# Designing a minibinder against a DUF3124 protein

The target is a DUF3124 domain-containing protein from Gammaproteobacteria, and the sequence may cover just one domain. The binding site consists of beta strands and their neighboring loops.

Target sequence: MVERVIIQKASGAGPALSLCLALGSLAPGGPALAEPRAVHSQLLYVPVYSEIAYGDRRHTLNLSATVTVRNTDRKTPLKITRVDYFDTAGSLIRSYQSAPRQLAPMASDYYVISGADRSGGTAASFLIAWESTEAVSPPRVEAVMIGAAATHGISFTSTAQVLEERP

Starting binder, a helical design of 75 residues: QSEEEEEEEERQARLLRRFGSAVVQAVRNGNMSAEEAIEVISEVYGAFKEAGMPESLLDVLNEYHQRLTEMEAQQ

Folding the sequences together gives this model.
């Protein structure tokens, strides 16, 4: 789920607050006893904001971003096979993996885009692929964006969207 | 300071800690150098200081800067 942030100037209400959950709100079906699902692979899209526009004067604010990949399975490793960063136009900027990287149970991996790195623009993204030979709890993948403008600090998160999944 | 402002400052501090921790862990995992990480934290600190953010938030960033400086010295 993507958390929405409203950026306000010093004279307005406080910075936008939000977070990762709304669910989805119109839940399909009635309550069910959920078993934690397990899957063999996913291709994930992670929204990343490397900069945002603000104010009537079309100022831009640079953001630093960190992407986290957390293996939530308590027993089984997974293998991260693709970590690619794309700009707003969809052009590949950088590939962070030259070879697949194993992520042990409960372990995490982290990728950082510096605020000085403006190549991504406003609506950049990561594509992250992972797989496992065993079905595993899907990893939790999200980004944290941090910056400051005027008299406010700006901080918010985005959550990965599943593009492809092999159960 | 109003209750609403304190809640917002606490939420900002929590996200800054998640951010700072992620930067530290990226260095530990070999995904970036300590020098690069120090630059990232320093840029955010400078932006927050120029914006006049509360010292509680600057202190969070200083904590991670200090951790990263120690990690750099041990490399």
């Amino acid at each position: 789920m993507v958390e929405r942030v409203i950026i306000q100037k010093a004279s307005g209400a406080g910075p936008a607050l939000s977070l990762c959950l709304a669910l989805g709100s119109l839940a399909p079906g009635g309550p069910a006893l959920a078993e934690p699902r397990a899957v063999h692979s996913q291709l994930l899209y992670v929204p990343v904001y490397s900069e945002i526009a603000y104010g009537d004067r079309r100022h831009t604010l640079n953001l630093s971003a960190t992407v986290t990949v957390r293996n939530t399975d308590r027993k089984t490793p997974l293998k991260i096979t693709r970590v690619d960063y794309f700009d707003t136009a969809g052009s590949l900027i950088r590939s962070y993996q030259s070879a697949p990287r194993q992520l042990a149970p409960m372990a995490s991996d982290y990728y950082v885009i510096s605020g000085a790195d403006r190549s991504g623009g406003t609506a950049a993204s990561f594509l992250i692929a992972w797989e496992s030979t065993e079905a595993v709890s899907p990893p939790r993948v999200e980004a944290v964006m941090i910056g400051a403008a005027a008299t406010h600090g700006i901080s918010f998160t985005s959550t990965a969207q599943v593009l492809e999944e092999r159960p | 300071q109003s209750e609403e402002e304190e809640e917002e400052e606490e939420r900002q501090a929590r996200l800054l800690r998640r951010f700072g921790s992620a930067v530290v862990q990226a260095v530990r995992n070999g995904n970036m150098s300590a020098e690069e990480a120090i630059e990232v934290i320093s840029e955010v600190y400078g932006a927050f200081k120029e914006a006049g953010m509360p010292e509680s938030l600057l202190d969070v960033l200083n904590e991670y800067h200090q951790r990263l400086t120690e990690m750099e010295a041990q490399q």

All structures and binding effects here are computed predictions, with no experimental measurements behind them. Every mutation is in the binder, and target residues are identified as such. Each mutant is built from and compared with the incumbent, the best design so far.

## 1. What does A26R/N29A/A47V do?

In helix 1, A26 rests on target Y110, while N29 hydrogen-bonds to target R101, S108 and D109. A47 in helix 2 grazes target A148. The mutant is predicted to bind far worse, with no reliable docking position. Crowding by arginine or the loss of N29's bonds could be responsible, but the effects cannot be separated.

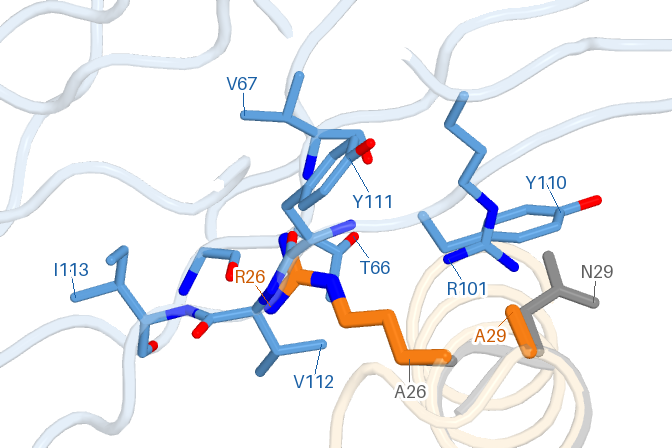
N29A and A26R on the earlier pose near target R101 and Y110, with old side chains gray, new ones orange and target residues blue. Dashes in these pictures mark polar contacts in a single prediction; only those that persist from model to model count as bonds in the text.

## 2. How does E43V affect binding?

E43, in helix 2, hydrogen-bonds to target S114 and the backbone of target A116. Valine is predicted to weaken binding greatly, leaving the complex uncertain. A short, branched hydrocarbon probably cannot replace glutamate's reach and polarity beside this loop.

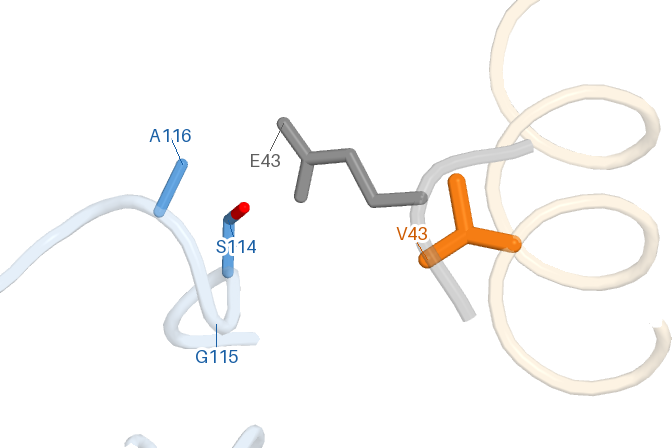
E43V beside target S114, G115 and A116.

## 3. What happens with Q12M?

Q12 in helix 1 hydrogen-bonds to the backbone of target G153. This mutant is predicted to bind far better and becomes the incumbent. M12 lies along target G153, I154 and S155, while binder F19 gains contact with target A65, and binder A51 with target A148 and A149. Covering the strand with a flexible, nonpolar side chain seems worth more than the hydrogen bond.

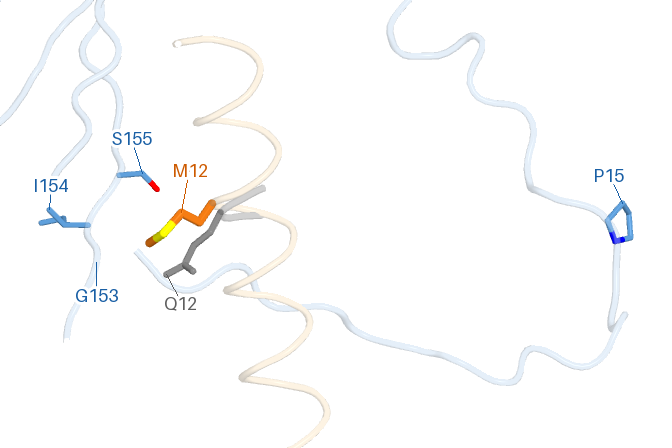
Q12M with target G153, I154 and S155.

## 4. What does A47V do alone?

A47 makes only glancing contact with target A148. The mutation is predicted to weaken binding and is dropped. Yet V47 sits against that alanine, and new hydrogen bonds join binder E43 to target S64 and binder A51 to target T151. The contacts do not explain the loss.

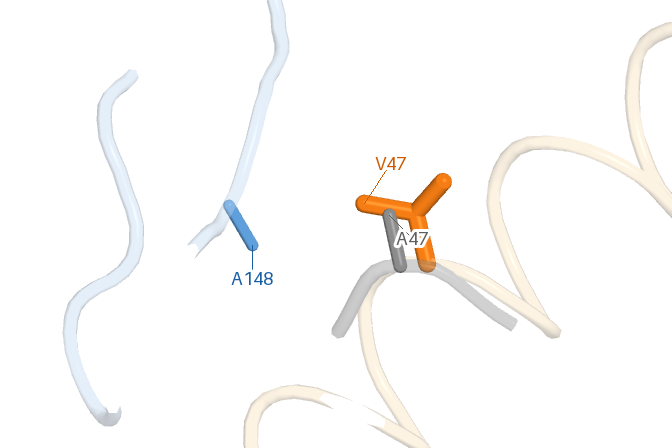
A47V next to target A148.

## 5. How does R18G/A22G/N31S/A51V fare?

In helix 1, R18 forms a salt bridge with target E142, and A22 meets target T66 and Y110. The loop residue N31 hydrogen-bonds to target R101, D109 and Y110, and A51 in helix 2 touches target A148 and A149. Predicted binding is much weaker, and no trustworthy arrangement emerges. The glycines may loosen helix 1, though any of these mutations could contribute.

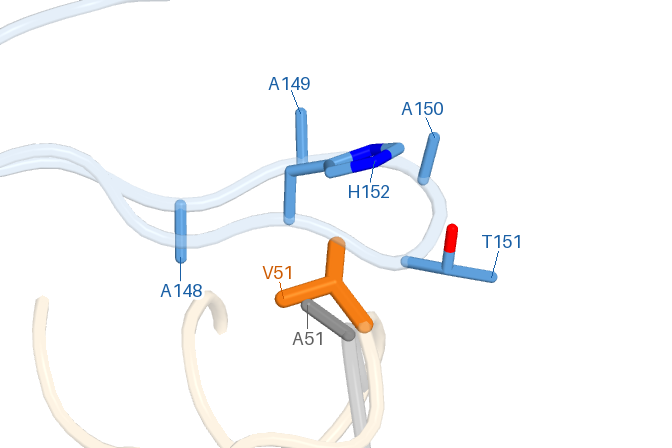
A51V on the earlier pose, beside target A148 through H152.

## 6. What comes of A22L/Q25M/N29H/A47S?

A22 and Q25 share target Y110, with A22 also touching target T66. N29 bonds to target R101 and D109, and A47 skims target A148. Together the mutations are predicted to weaken binding sharply, and the binder's placement becomes unclear. Leucine may fit poorly or histidine may disrupt the polar contacts, but neither is tested alone.

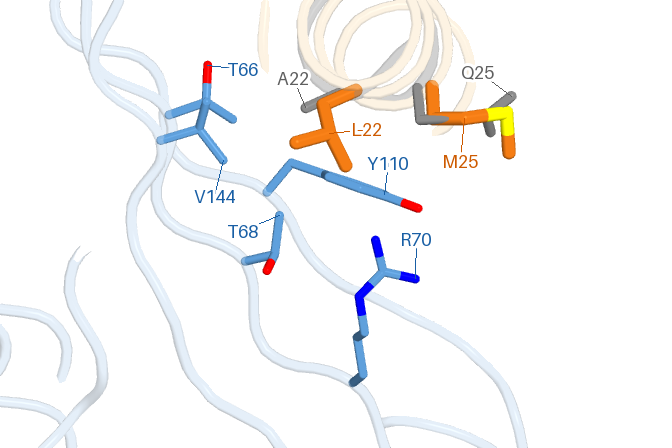
A22L and Q25M near target T66, T68 and Y110.

## 7. What is the effect of F19N?

From helix 1, F19 covers target S64, A65, T66 and I146. With asparagine, the design is predicted to bind far worse and has no dependable pose. A small amide probably cannot substitute for a broad ring spanning neighboring strands.

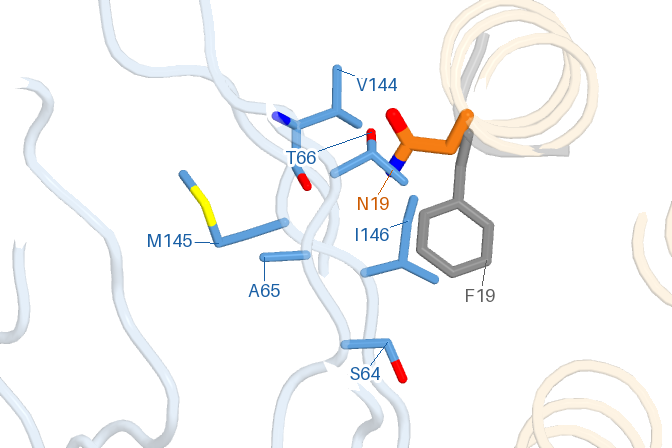
F19N on the earlier pose, with target S64, A65, T66 and I146.

## 8. What does A47S do alone?

A47 is still at the fringe of the interface, near target A148. Predicted binding is essentially unchanged, so the incumbent stays. Serine touches that residue just as lightly. The position seems to tolerate a small side chain, which suggests that mutant 6 owes its loss to other mutations.

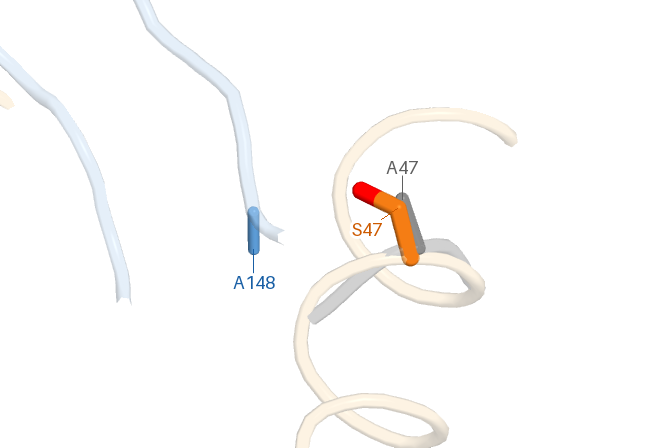
A47S next to target A148.

## 9. How does F48I change things?

F48 in helix 2 lies across target I146, G147 and A148. Isoleucine is predicted to weaken binding severely, and no convincing complex forms in the model. Being hydrophobic is apparently not enough: a flat ring may suit the shallow surface around a glycine better than a branched chain does.

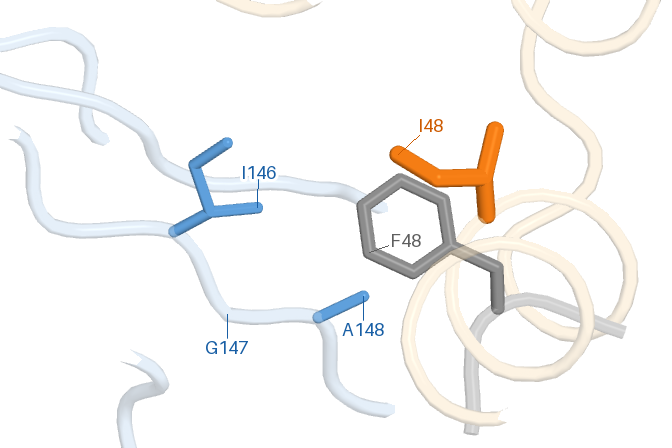
F48I with target I146, G147 and A148.

## 10. What follows from N31R?

N31 hydrogen-bonds from its loop to target R101, D109 and the backbone of target Y110. The mutant is predicted to bind better and takes over as incumbent. R31 forms a salt bridge with target D109, hydrogen-bonds to target Q97 and leans on target R101 and Y111. The charge pairing and long reach plausibly outweigh repulsion from the target's R101.

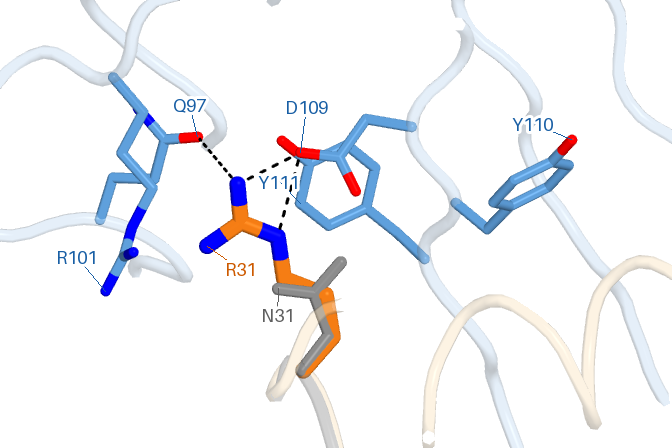
N31R, with the old binder laid onto the new pose, among target Q97, R101, D109 and Y111.

## 11. How does F19I/E43Q/A51S/P54A perform?

F19 spans target S64 to T66 and I146, and E43 now rests against target G115. A51 touches target A148 and A149, while P54, in a loop, meets target Q8. This combination is predicted to bind much worse, with its docking unresolved. Losing the ring at 19 is a likely contributor, given mutant 7, but the other mutations may matter too.

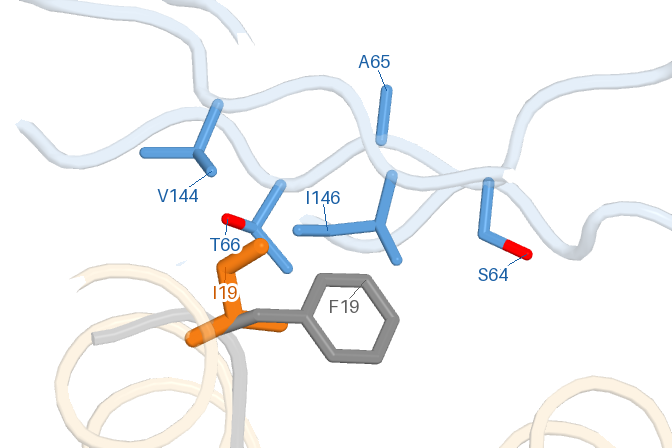
F19I on the earlier pose, with target S64, T66 and I146.

## 12. What about L15A/A22N/Q25M/V44L?

Along helix 1, L15 contacts target V144, S155 and F156, A22 meets target T66 and Y110, and Q25 also meets that tyrosine. V44 in helix 2 scarcely reaches target S64 and I146. The set is predicted to strengthen binding, and all four mutations are kept.

N22 adds a hydrogen bond to target T66, M25 stays against target Y110, and L44 settles onto target I146. A15 makes little contact, and binder F48 loses touch with target I146. The new bond and leucine's longer reach may offset the losses, although no single mutation can be credited.

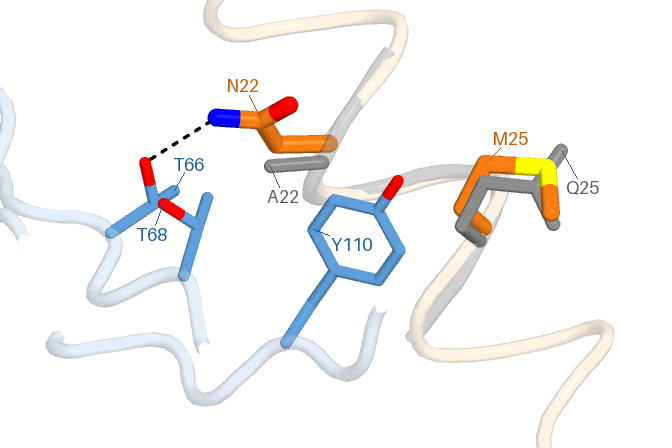
A22N and Q25M with target T66, T68 and Y110.

## 13. What does N29Y do?

In this incumbent, N29 hydrogen-bonds to the backbone of target S108. Tyrosine is predicted to weaken binding and is not retained. Its ring lies against target S108 and Y110, but the bond is gone. This spot seems to prefer a compact hydrogen-bonding group to extra bulk.

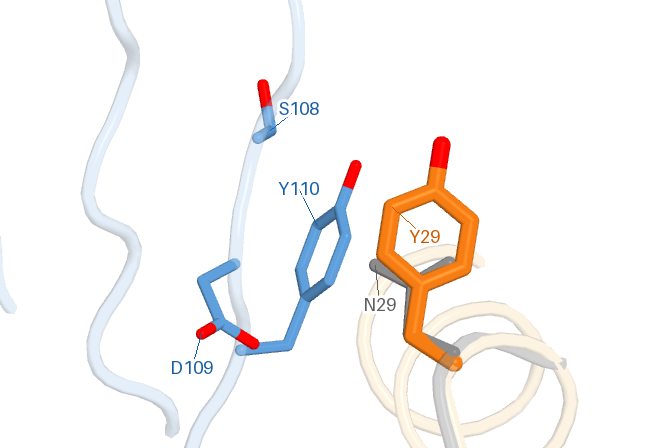
N29Y beside target S108, D109 and Y110.

## 14. How does M12K/F19L/A26I/L44V turn out?

M12, F19 and L44 all contact target I146. M12 also covers target G153 and I154, F19 covers target S64 to T66, and A26 sits on target Y110. The mutant is predicted to bind far worse, and its position on the target is uncertain. Adding a charge and shrinking side chains around target I146 may undo the hydrophobic cluster, though the blame cannot be apportioned.

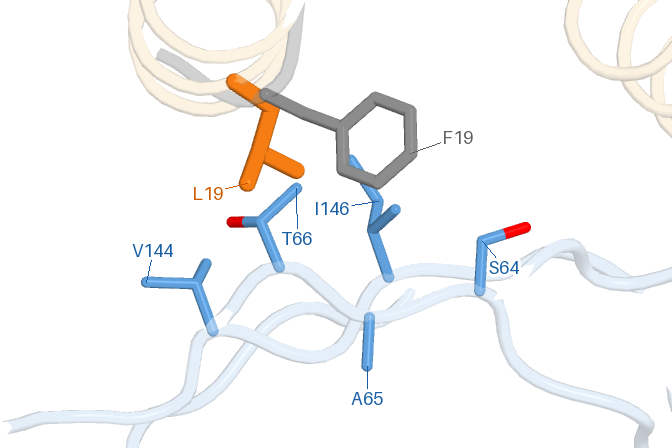
F19L on the earlier pose, with target S64, T66 and I146.

## 15. What happens with G30Y?

G30, in the loop after helix 1, just brushes target R101. The mutation is predicted to weaken binding greatly, with no credible pose. So slight a contact explains little. The turn may need backbone angles that favor glycine, or it may lack room for a ring.

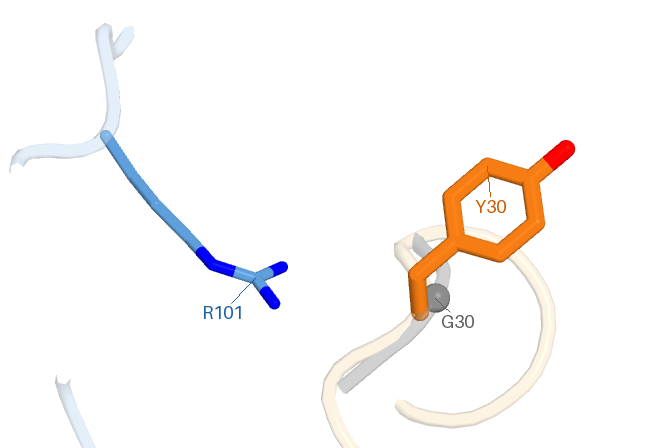
G30Y on the earlier pose, near target R101.

## 16. What does F19N do in this incumbent?

F19 still bridges target S64, A65, T66 and I146, now with different binder neighbors. Once again, asparagine is predicted to bind far worse, and no reliable complex results. The mutations adopted since mutant 7 apparently cannot make up for the missing ring.

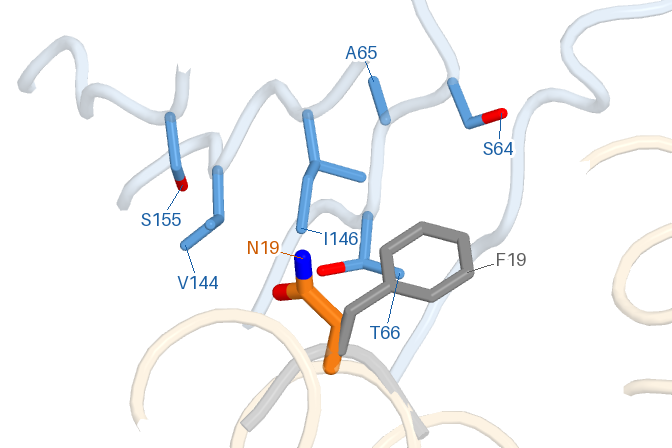
F19N on the earlier pose, near target S64, T66, V144 and I146.

## 17. What is the result of R18E/M32I/L57N?

R18 now lies against target V144, and the loop residue M32 against target V112. L57 in helix 3 has no consistent target contact. These mutations are predicted to strengthen binding and are carried forward.

E18 forms a salt bridge with target R4, I32 keeps the contact with target V112, and N57 hydrogen-bonds to target Q8. Binder R11 and M12 pick up target I6 and Q8, respectively, and binder F48 regains target I146. Engaging the target's N-terminal segment probably helps, but the individual contributions are unknown.

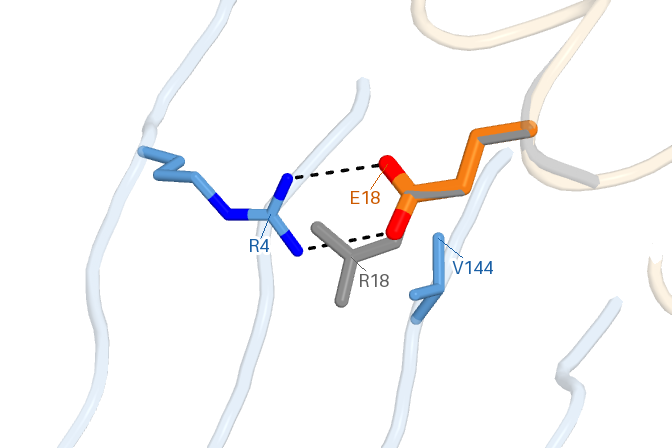
R18E, with the old binder laid onto the new pose, near target R4 and V144.

## What does this target want from a binder?

Mutant 17 is the best design overall. It carries Q12M/L15A/R18E/A22N/Q25M/N31R/M32I/V44L/L57N, has a confidently modelled interface and is predicted to bind far better than the start.

Final sequence: QSEEEEEEEERMARALREFGSNVVMAVRNGRISAEEAIEVISELYGAFKEAGMPESNLDVLNEYHQRLTEMEAQQ

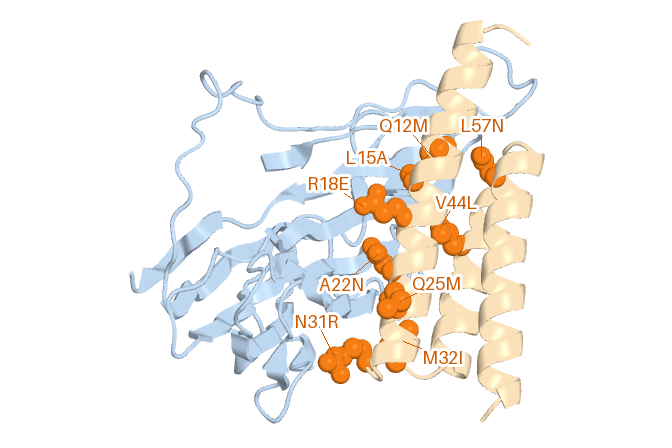
The final complex, with the target pale blue, the binder pale orange and side chains that differ from the start as orange spheres.

The predictions favor a hydrophobic cluster around target I146, made of binder M12, L16, F19, L44 and F48. Single mutations support methionine at 12 and the aromatic rings at 19 and 48.

Around that cluster, they favor polar side chains with suitable partners: binder N29 by target S108, R31 by target D109, and E43 by the target's S114 to A116 loop. Binder E18, N22 and N57 pair with target R4, T66 and Q8, though their support comes only from combined mutations.

The predictions argue against replacing either phenylalanine with the smaller residues tried, putting tyrosine at binder position 29 or 30, or putting valine at 43. Position 47 is best left small, as alanine or serine, since extra contact there does not bring stronger predicted binding.